Mutating an antibody against a Phenylobacterium monooxygenase

The target was antibiotic biosynthesis monooxygenase from Phenylobacterium: MPIMALFRSSRVDRAKYDAIIEQLDLERSPPPGAMTHTCGFDENGICVADVWNTREDFEAFMTDRLAPVFAKLNLDMERPAIIDVYAMSATDAVDRYKPALAVA

The starting antibody Fv, with heavy (H:) and light (L:) chains each numbered sequentially, was: VH: EVQLVESGAEVKKPGSSVKVSCMASGGTVFTHATSWVRQAPGQGLEWMGGILPLFDTINYAQKFQGRVTITADASTSTVYMELSSLRSEDTAVYYCARLELLINDGGSGHGFGVWGQGTTVTVSS VL: QSALTQPASLSGSPGQSITISCSGSSSDARLIDYISWYQQHPGKAPKLIIYDVSKRPSGVSDRLSGSKSGTTASLTISGLQAEDEADYYCSSLLGRTGAVFGGGTKLTVL

Predicted starting complex, target first:
């Protein structure tokens, strides 16, 4: 069952997000089960909205990969909201945002 | 590096409750699973329950369902275990154990890499 | 009764090898796929010595090794020494917030 993962933090700005992404090395080591990742910033800080193939894949990413990076960068992690996907669709417009390594 | 420091020994009467604390020194409890494992005198290790605060996940062994409550306070980096309706057979050493991601040349895996020193709870009339 | 069965006690002489077994119950043989081993000296907390069947944490002697075959996991201690005298527990993780322990094996070094 796919899930939506929503993460908010006032403590992660653009520079910290870029440092997190650098540490994760997602193109060489894509996390199992990741489907979509979106990230934006508003007056209240970072807003991440992800879709993952399963809750278990997302939780493993959070504990095994993301939390150690947050600890290394002295960032506190907030609890994500995890919601079962009820409906999902996409258009070909998303294809231009796929990395070359993910098009295997 | 991360150490688990448990609260001191307790002597309790049957029918009462005990609440044991487990503080993670040098790390957080929020992003790691913490389990409680007890050991009665001369007996083996017995898993009681575990908590992973990041996802609000809590599980209890069937034997203790209804008598054990595990909670966490991220601001103090502390996990608690409360056991109610105590009986003489609840006399034991109570350990907290932290699930660690371990990495070596053979790959990664999980295990209870960090343990508290143990809290002796004695239940006597 | 535990879903993981260990012999209650074993003994060996210094310099020899000894193997401690841990068998999954017939109702859930998959427990053996995620075995860890713990060593416990009297009055001390358990210490993780093997995880994921055969992997050693940093600082654990290469005299200790783990393996599995069929529904049985094994801990082998080679070059047996006096300090190896302890209780040994196998354990399996049931997700991140669940676990089961074997009944334990008292190892005596004669």
């Amino acid at each position: 069952m796919p899930i939506m993962a929503l993460f908010r933090s006032s403590r992660v700005d653009r520079a910290k997000y870029d440092a997190i992404i650098e540490q994760l090395d997602l193109e060489r080591s894509p996390p199992p089960g990741a489907m979509t990742h979106t990230c934006g910033f508003d007056e209240n800080g970072i807003c991440v909205a992800d879709v993952w193939n399963t809750r278990e894949d997302f939780e493993a990413f959070m504990t095994d990969r993301l939390a150690p990076v947050f600890a290394k960068l002295n960032l506190d992690m907030e609890r994500p909201a995890i919601i079962d996907v009820y409906a999902m669709s996409a258009t070909d417009a998303v294809d231009r945002y796929k990395p070359a390594l993910a098009v295997a | 590096e991360v150490q688990l420091v448990e609260s001191g020994a307790e002597v309790k009467k049957p029918g009462s409750s005990v609440k044991v604390s487990c503080m993670a020194s040098g790390g957080t409890v929020f992003t790691h699973a913490t389990s409680w494992v007890r050991q009665a005198p001369g007996q083996g290790l017995e898993w009681m329950g575990g908590i992973l605060p990041l996802f609000d996940t809590i599980n209890y062994a069937q034997k203790f369902q209804g008598r054990v409550t595990i909670t966490a306070d991220a601001s103090t980096s502390t996990v608690y275990m409360e056991l109610s309706s105590l009986r003489s057979e609840d006399t034991a050493v109570y350990y907290c154990a932290r699930l660690e991601l371990l990495i070596n040349d053979g790959g990664s895996g999980h295990g209870f890499g960090v343990w508290g020193q143990g809290t002796t709870v004695t239940v006597s009339s | 009764q535990s879903a993981l069965t260990q012999p209650a006690s074993l003994s060996g002489s210094p310099g020899q090898s000894i193997t401690i077994s841990c068998s999954g119950s017939s109702s859930d043989a998959r427990l053996i796929d995620y075995i860890s081993w713990y060593q416990q000296h009297p009055g001390k907390a358990p210490k993780l010595i093997i995880y994921d069947v055969s992997k050693r944490p940093s600082g654990v002697s290469d005299r200790l090794s783990g393996s599995k075959s069929g529904t049985t996991a094994s801990l082998t201690i080679s070059g047996l020494q006096a300090e190896d005298e302890a209780d040994y527990y196998c354990s399996s993780l049931l997700g991140r917030t669940g676990a089961v322990f074997g009944g334990g094996t008292k190892l005596t070094v004669l």

All structures and outcomes here are computed predictions, untested by experiment.

The first candidate, H:L54->E with H:L101->H, was far less likely to bind, by the model, than the starting template. No reliable complex emerged. H:L54 had rested against target M62, M77 and P80, and H:L101 against target D64. Placing a charge in that greasy methionine and proline patch was probably costly, although either mutation could have been responsible.

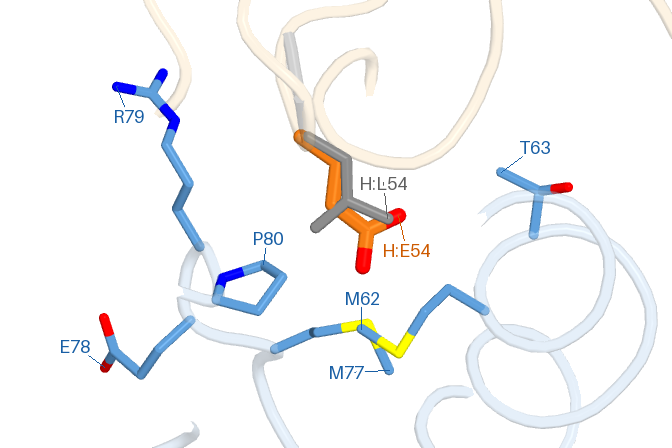
H:L54->E is laid onto the template's pose near target M62, M77 and P80, with the old side chain gray, the new one orange and target residues blue. These views use one predicted model apiece and draw its polar contacts as dashes; only those that persist from model to model count as bonds in the text.

H:P53->L with H:T57->R outperformed the template in silico and replaced it. H:L53 kept the proline's hydrogen bond to target R79, which used the backbone. H:T57 had made no lasting contact, whereas the longer, positive H:R57 formed a salt bridge with target E59. That bridge plausibly outweighed a nearby like charge, target R55, and the loss of H:L54's contact with M77.

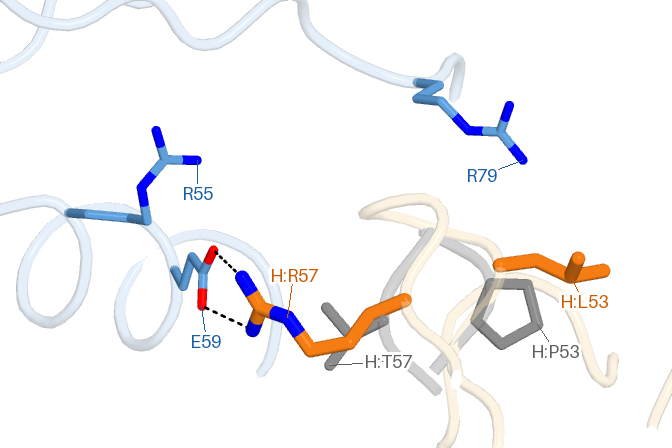
H:T57->R and H:P53->L are shown with target R55, E59 and R79.

Combining H:F30->I and L:R96->L gave a candidate that underperformed badly in silico, and the model could not place it confidently. H:F30 had lain along target loop residues M77, E78 and R79, while L:R96 had hydrogen-bonded to target T63 and paired with D64. Isoleucine offers less surface than a ring, and leucine can make neither polar interaction.

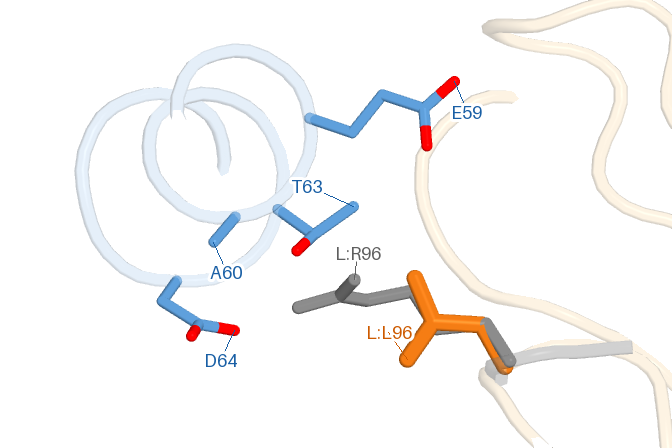
L:R96->L is shown with target E59, A60, T63 and D64.

With H:L54->K and L:R96->W, binding became much less likely, by the model. The docking was uncertain. Lysine brought a charge to where H:L54 had touched target M62, and tryptophan removed the charge that had paired with target D64, so both sites may have been mismatched.

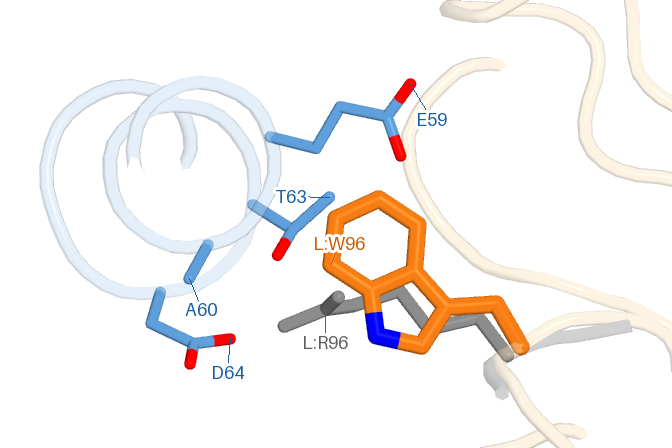
L:R96->W is laid onto the template's pose beside target E59, A60, T63 and D64.

The candidate carrying H:H110->K and L:Y34->S was more likely to bind, by the model, and became the template. H:H110 had hydrogen-bonded to target D64; lysine, more dependably charged, made a salt bridge there and a hydrogen bond to T63. L:R96 gave up D64 and reached target E56 and E59, so the two positive residues seemed to share out the acidic surface. Neither residue at L:34 made steady contact, leaving its contribution unclear.

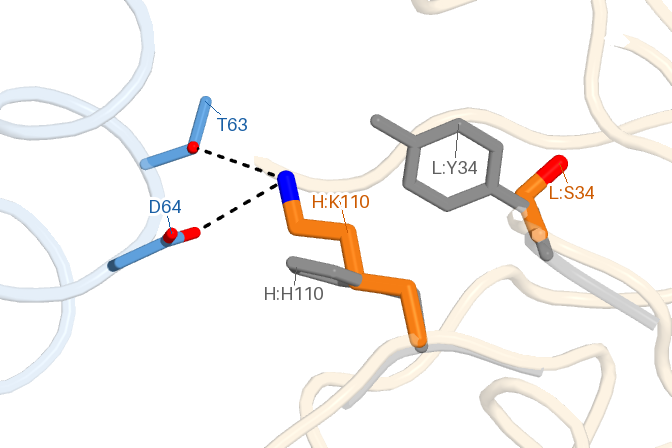
H:H110->K and L:Y34->S are shown with target T63 and D64.

H:T31->N with H:L54->F fell far below the template in silico, yielding no dependable pose. H:T31 had packed against target A67 and M77, and H:L54 against M62 and M77. Asparagine lacks threonine's methyl group, and a rigid ring may have fitted poorly in leucine's place.

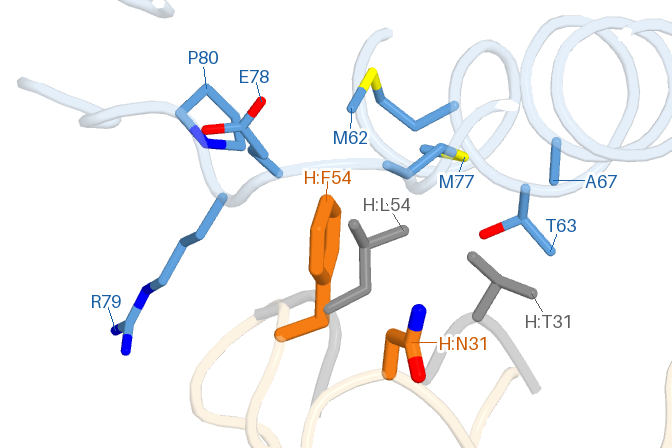
H:L54->F and H:T31->N are shown with target M62, A67, M77 and neighbouring residues.

By the model, H:T31->L with L:R96->H made binding far less likely. No convincing complex formed. Leucine added bulk beside target A67 and M77, while histidine, short and mostly neutral, was unlikely to replace arginine's salt bridges with target E56 and E59.

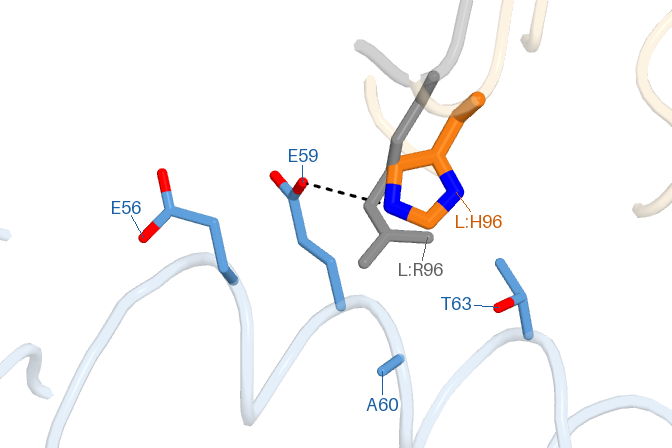
L:R96->H is shown with target E56, E59, A60 and T63.

Pairing H:D56->Y with H:L101->I underperformed heavily in silico and left the pose unresolved. H:D56 had formed a salt bridge with target R79, which neutral tyrosine could not reproduce. Isoleucine was a subtler change against target D64, and its effect could not be separated.

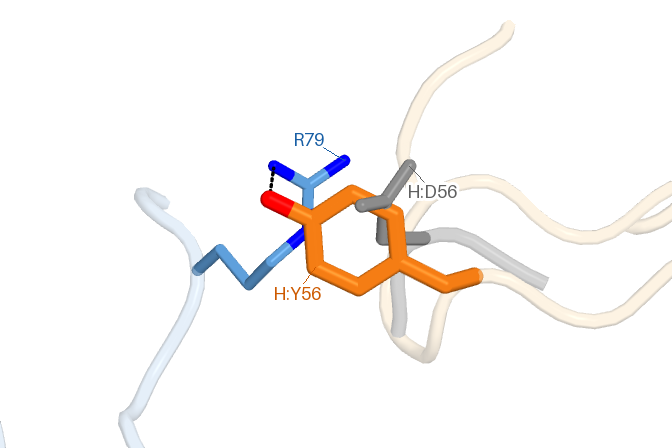
H:D56->Y is shown with target R79.

H:L54->E and L:R96->H, now tried together, were far less likely to bind, by the model. Again there was no trustworthy pose. The pair put an acid beside target M62 and M77 and removed a positive charge from E56 and E59, presumably spoiling both sites.

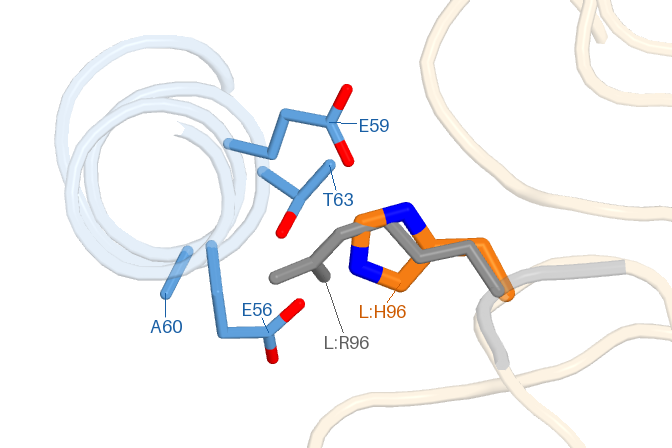
L:R96->H is laid onto the template's pose near target E56, E59, A60 and T63.

A candidate with H:L53->A and H:D56->Q underperformed by a wide margin in silico. It still docked, and H:A53 kept the backbone hydrogen bond to target R79, to which H:L54 added another. H:Q56 touched R79 but made no salt bridge, suggesting that the charge mattered. H:K110 also lost its hydrogen bond to target T63, and L:R96 its salt bridge to E56.

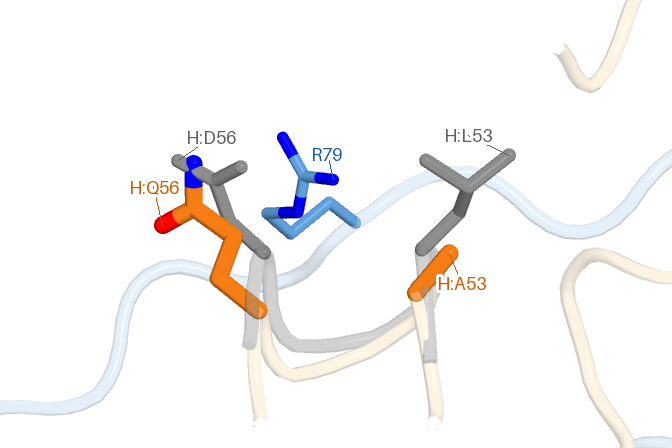
H:D56->Q and H:L53->A are shown with target R79.

After H:L53->Y and H:R57->Q, the antibody was much less likely to bind, by the model. It found no settled position. Glutamine gave up the salt bridge to target E59, and tyrosine's bulk may have disturbed the backbone that bonded to target R79.

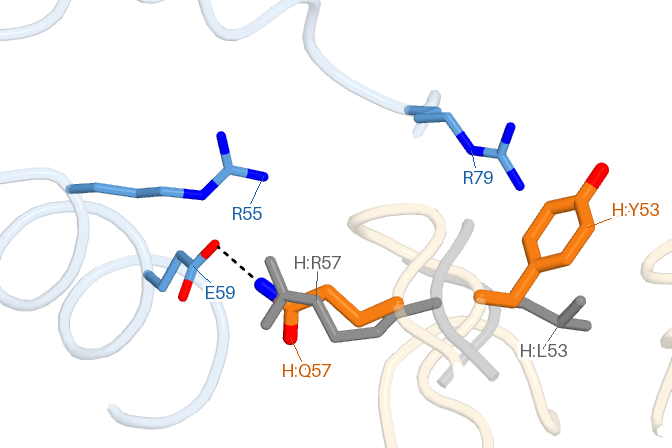
H:R57->Q and H:L53->Y are shown with target R55, E59 and R79.

H:L101->R with H:K110->R greatly underperformed the template in silico. H:R101 still lay against target D64 and H:R110 kept the salt bridge to it, but the hydrogen bonds from H:110 to target T63 and from L:R96 to the E56 backbone disappeared. Two large positive groups may have crowded one acid.

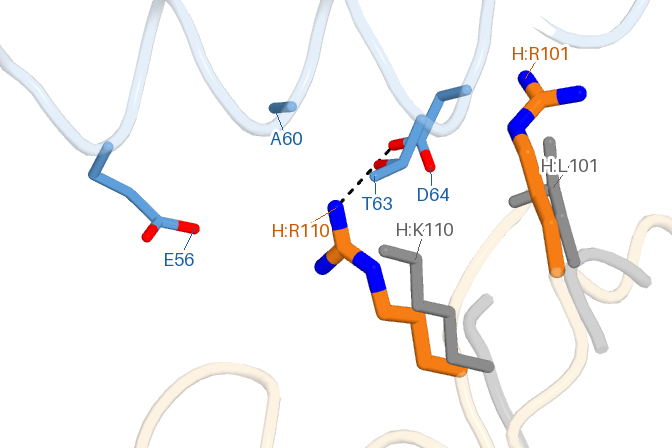
H:K110->R and H:L101->R are shown with target E56, A60, T63 and D64.

H:G107->N with H:K110->R performed about as well as the template in silico and was not kept. H:107 made no steady contact before or after. H:R110 paired with target D64 and hydrogen-bonded to the T63 backbone, while L:R96 again lost its bond to the E56 backbone. Arginine thus seemed tolerable at H:110, pointing to H:L101->R as the likelier problem in the previous candidate.

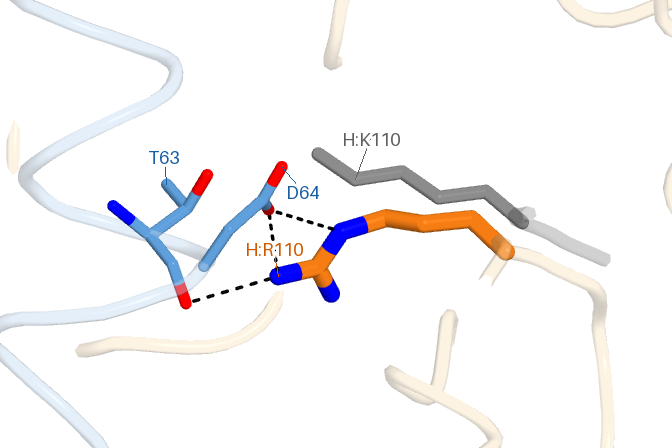
H:K110->R is shown with target T63 and D64.

Introducing H:I103->E and L:G98->A made the antibody more likely to bind, by the model, and this became the template. Neither position held a steady target contact before or after, and L:R96 lost its hydrogen bond to the target E56 backbone. The contacts did not explain the gain.

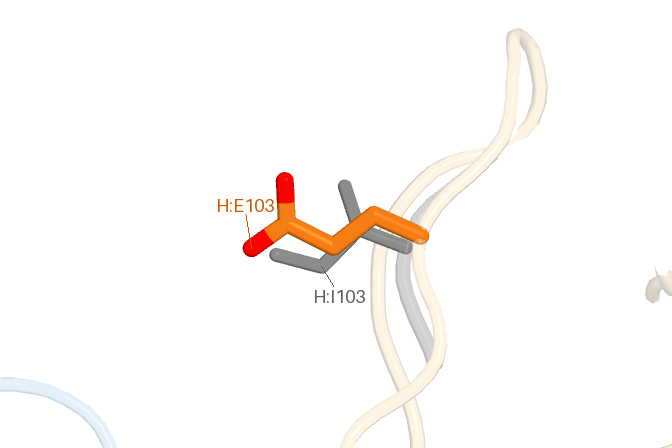
H:I103->E is shown, with no target residue close enough to draw.

In silico, H:F30->L with H:F55->L underperformed severely. H:L30 retained target M77 and R79 but lost E78. H:F55 had spanned target E59, M62, T63, P80 and I82, whereas leucine reached only E59 and M62. H:D56 stopped packing against R79, and H:K110 lost its bond to T63. The smaller side chains apparently could not cover what the rings had.

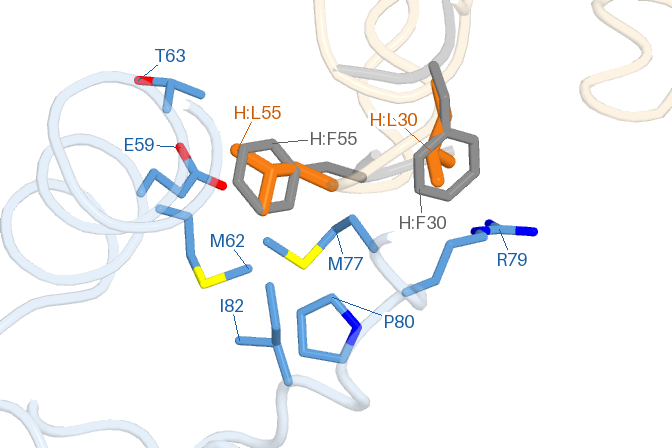
H:F55->L and H:F30->L are shown with target E59, M62, T63, M77, R79, P80 and I82.

H:F30->W with H:L54->M was far less likely to bind, by the model. H:M54 kept target M62 and added M77 and a backbone hydrogen bond to R79. H:W30 stayed against R79 but traded packing on M77 and E78 for a hydrogen bond to the M77 backbone. H:T31 lost M77 and H:K110 its bond to T63, so the new contacts perhaps came at the expense of the overall fit.

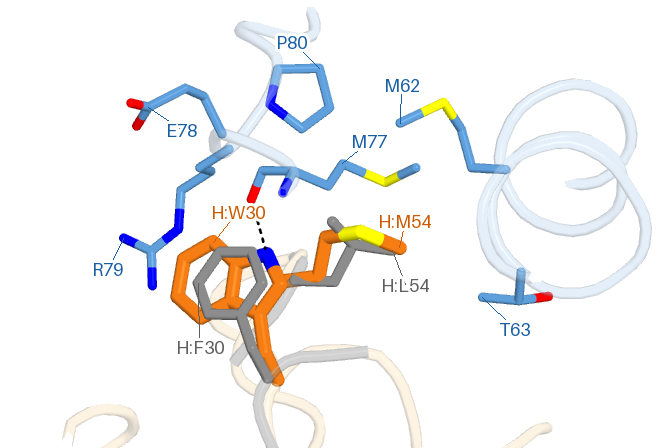
H:L54->M and H:F30->W are shown with target M62, T63 and the loop from M77 to P80.

The combination of H:L52->G and L:R96->S lagged far behind the template in silico, with no credible docking. H:L52 had only grazed target T63, though glycine may have loosened its loop. Serine had neither the reach nor the charge to pair with target E56 and E59.

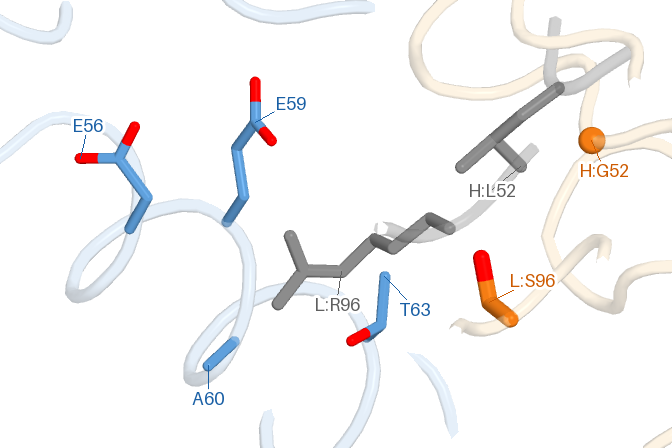
L:R96->S and H:L52->G are shown with target E56, E59, A60 and T63.

With H:F55->Y and L:R96->T, the candidate was much less likely to bind, by the model. Its placement was unreliable. Tyrosine added a hydroxyl to the ring packed among target M62, P80 and I82, and threonine removed the salt bridges to E56 and E59. Every replacement of L:R96 had failed to dock confidently, though always alongside another mutation.

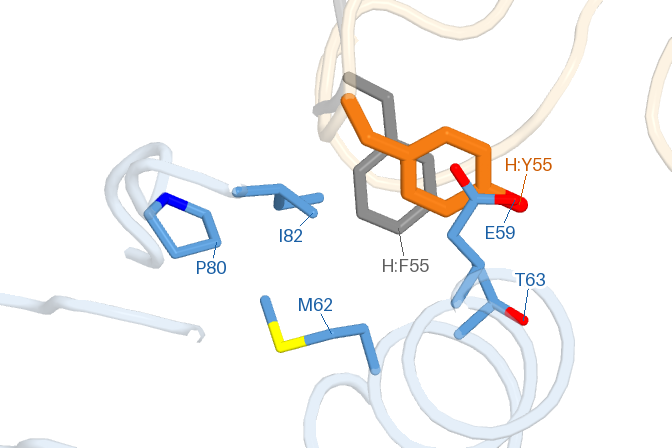
H:F55->Y is shown with target E59, M62, T63, P80 and I82.

The best design carried H:P53->L, H:T57->R, H:I103->E, H:H110->K, L:Y34->S and L:G98->A. It far outperformed the start in silico, with a moderately confident predicted interface.

Its sequence was: VH: EVQLVESGAEVKKPGSSVKVSCMASGGTVFTHATSWVRQAPGQGLEWMGGILLLFDRINYAQKFQGRVTITADASTSTVYMELSSLRSEDTAVYYCARLELLENDGGSGKGFGVWGQGTTVTVSS VL: QSALTQPASLSGSPGQSITISCSGSSSDARLIDSISWYQQHPGKAPKLIIYDVSKRPSGVSDRLSGSKSGTTASLTISGLQAEDEADYYCSSLLGRTAAVFGGGTKLTVL

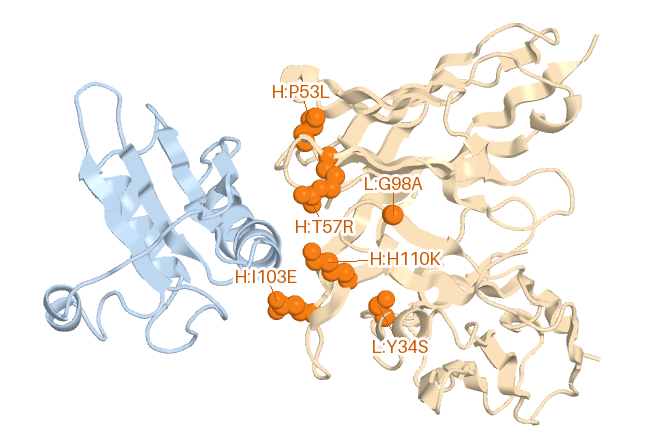
The whole final complex is shown with the target pale blue, the binder pale orange and side chains that differ from the start as orange spheres.

The predictions favored long, positive side chains facing the target's acidic helical surface: L:R96 at E56 and E59, H:R57 at E59, and lysine, or possibly arginine, at H:110 beside T63 and D64. Target R79 suited an acid at H:56 and a backbone hydrogen bond from H:53. The nonpolar surface around target M62, A67, M77, P80 and I82 suited phenylalanines at H:30 and H:55, leucine at H:54 and threonine at H:31, while H:L101 rested against D64.

The predictions argued against removing the charges at L:96, H:56 or H:57, adding charge at H:54 or H:101, and resizing the packing residues. Because mutations always came in pairs, these preferences remained inferences about each position.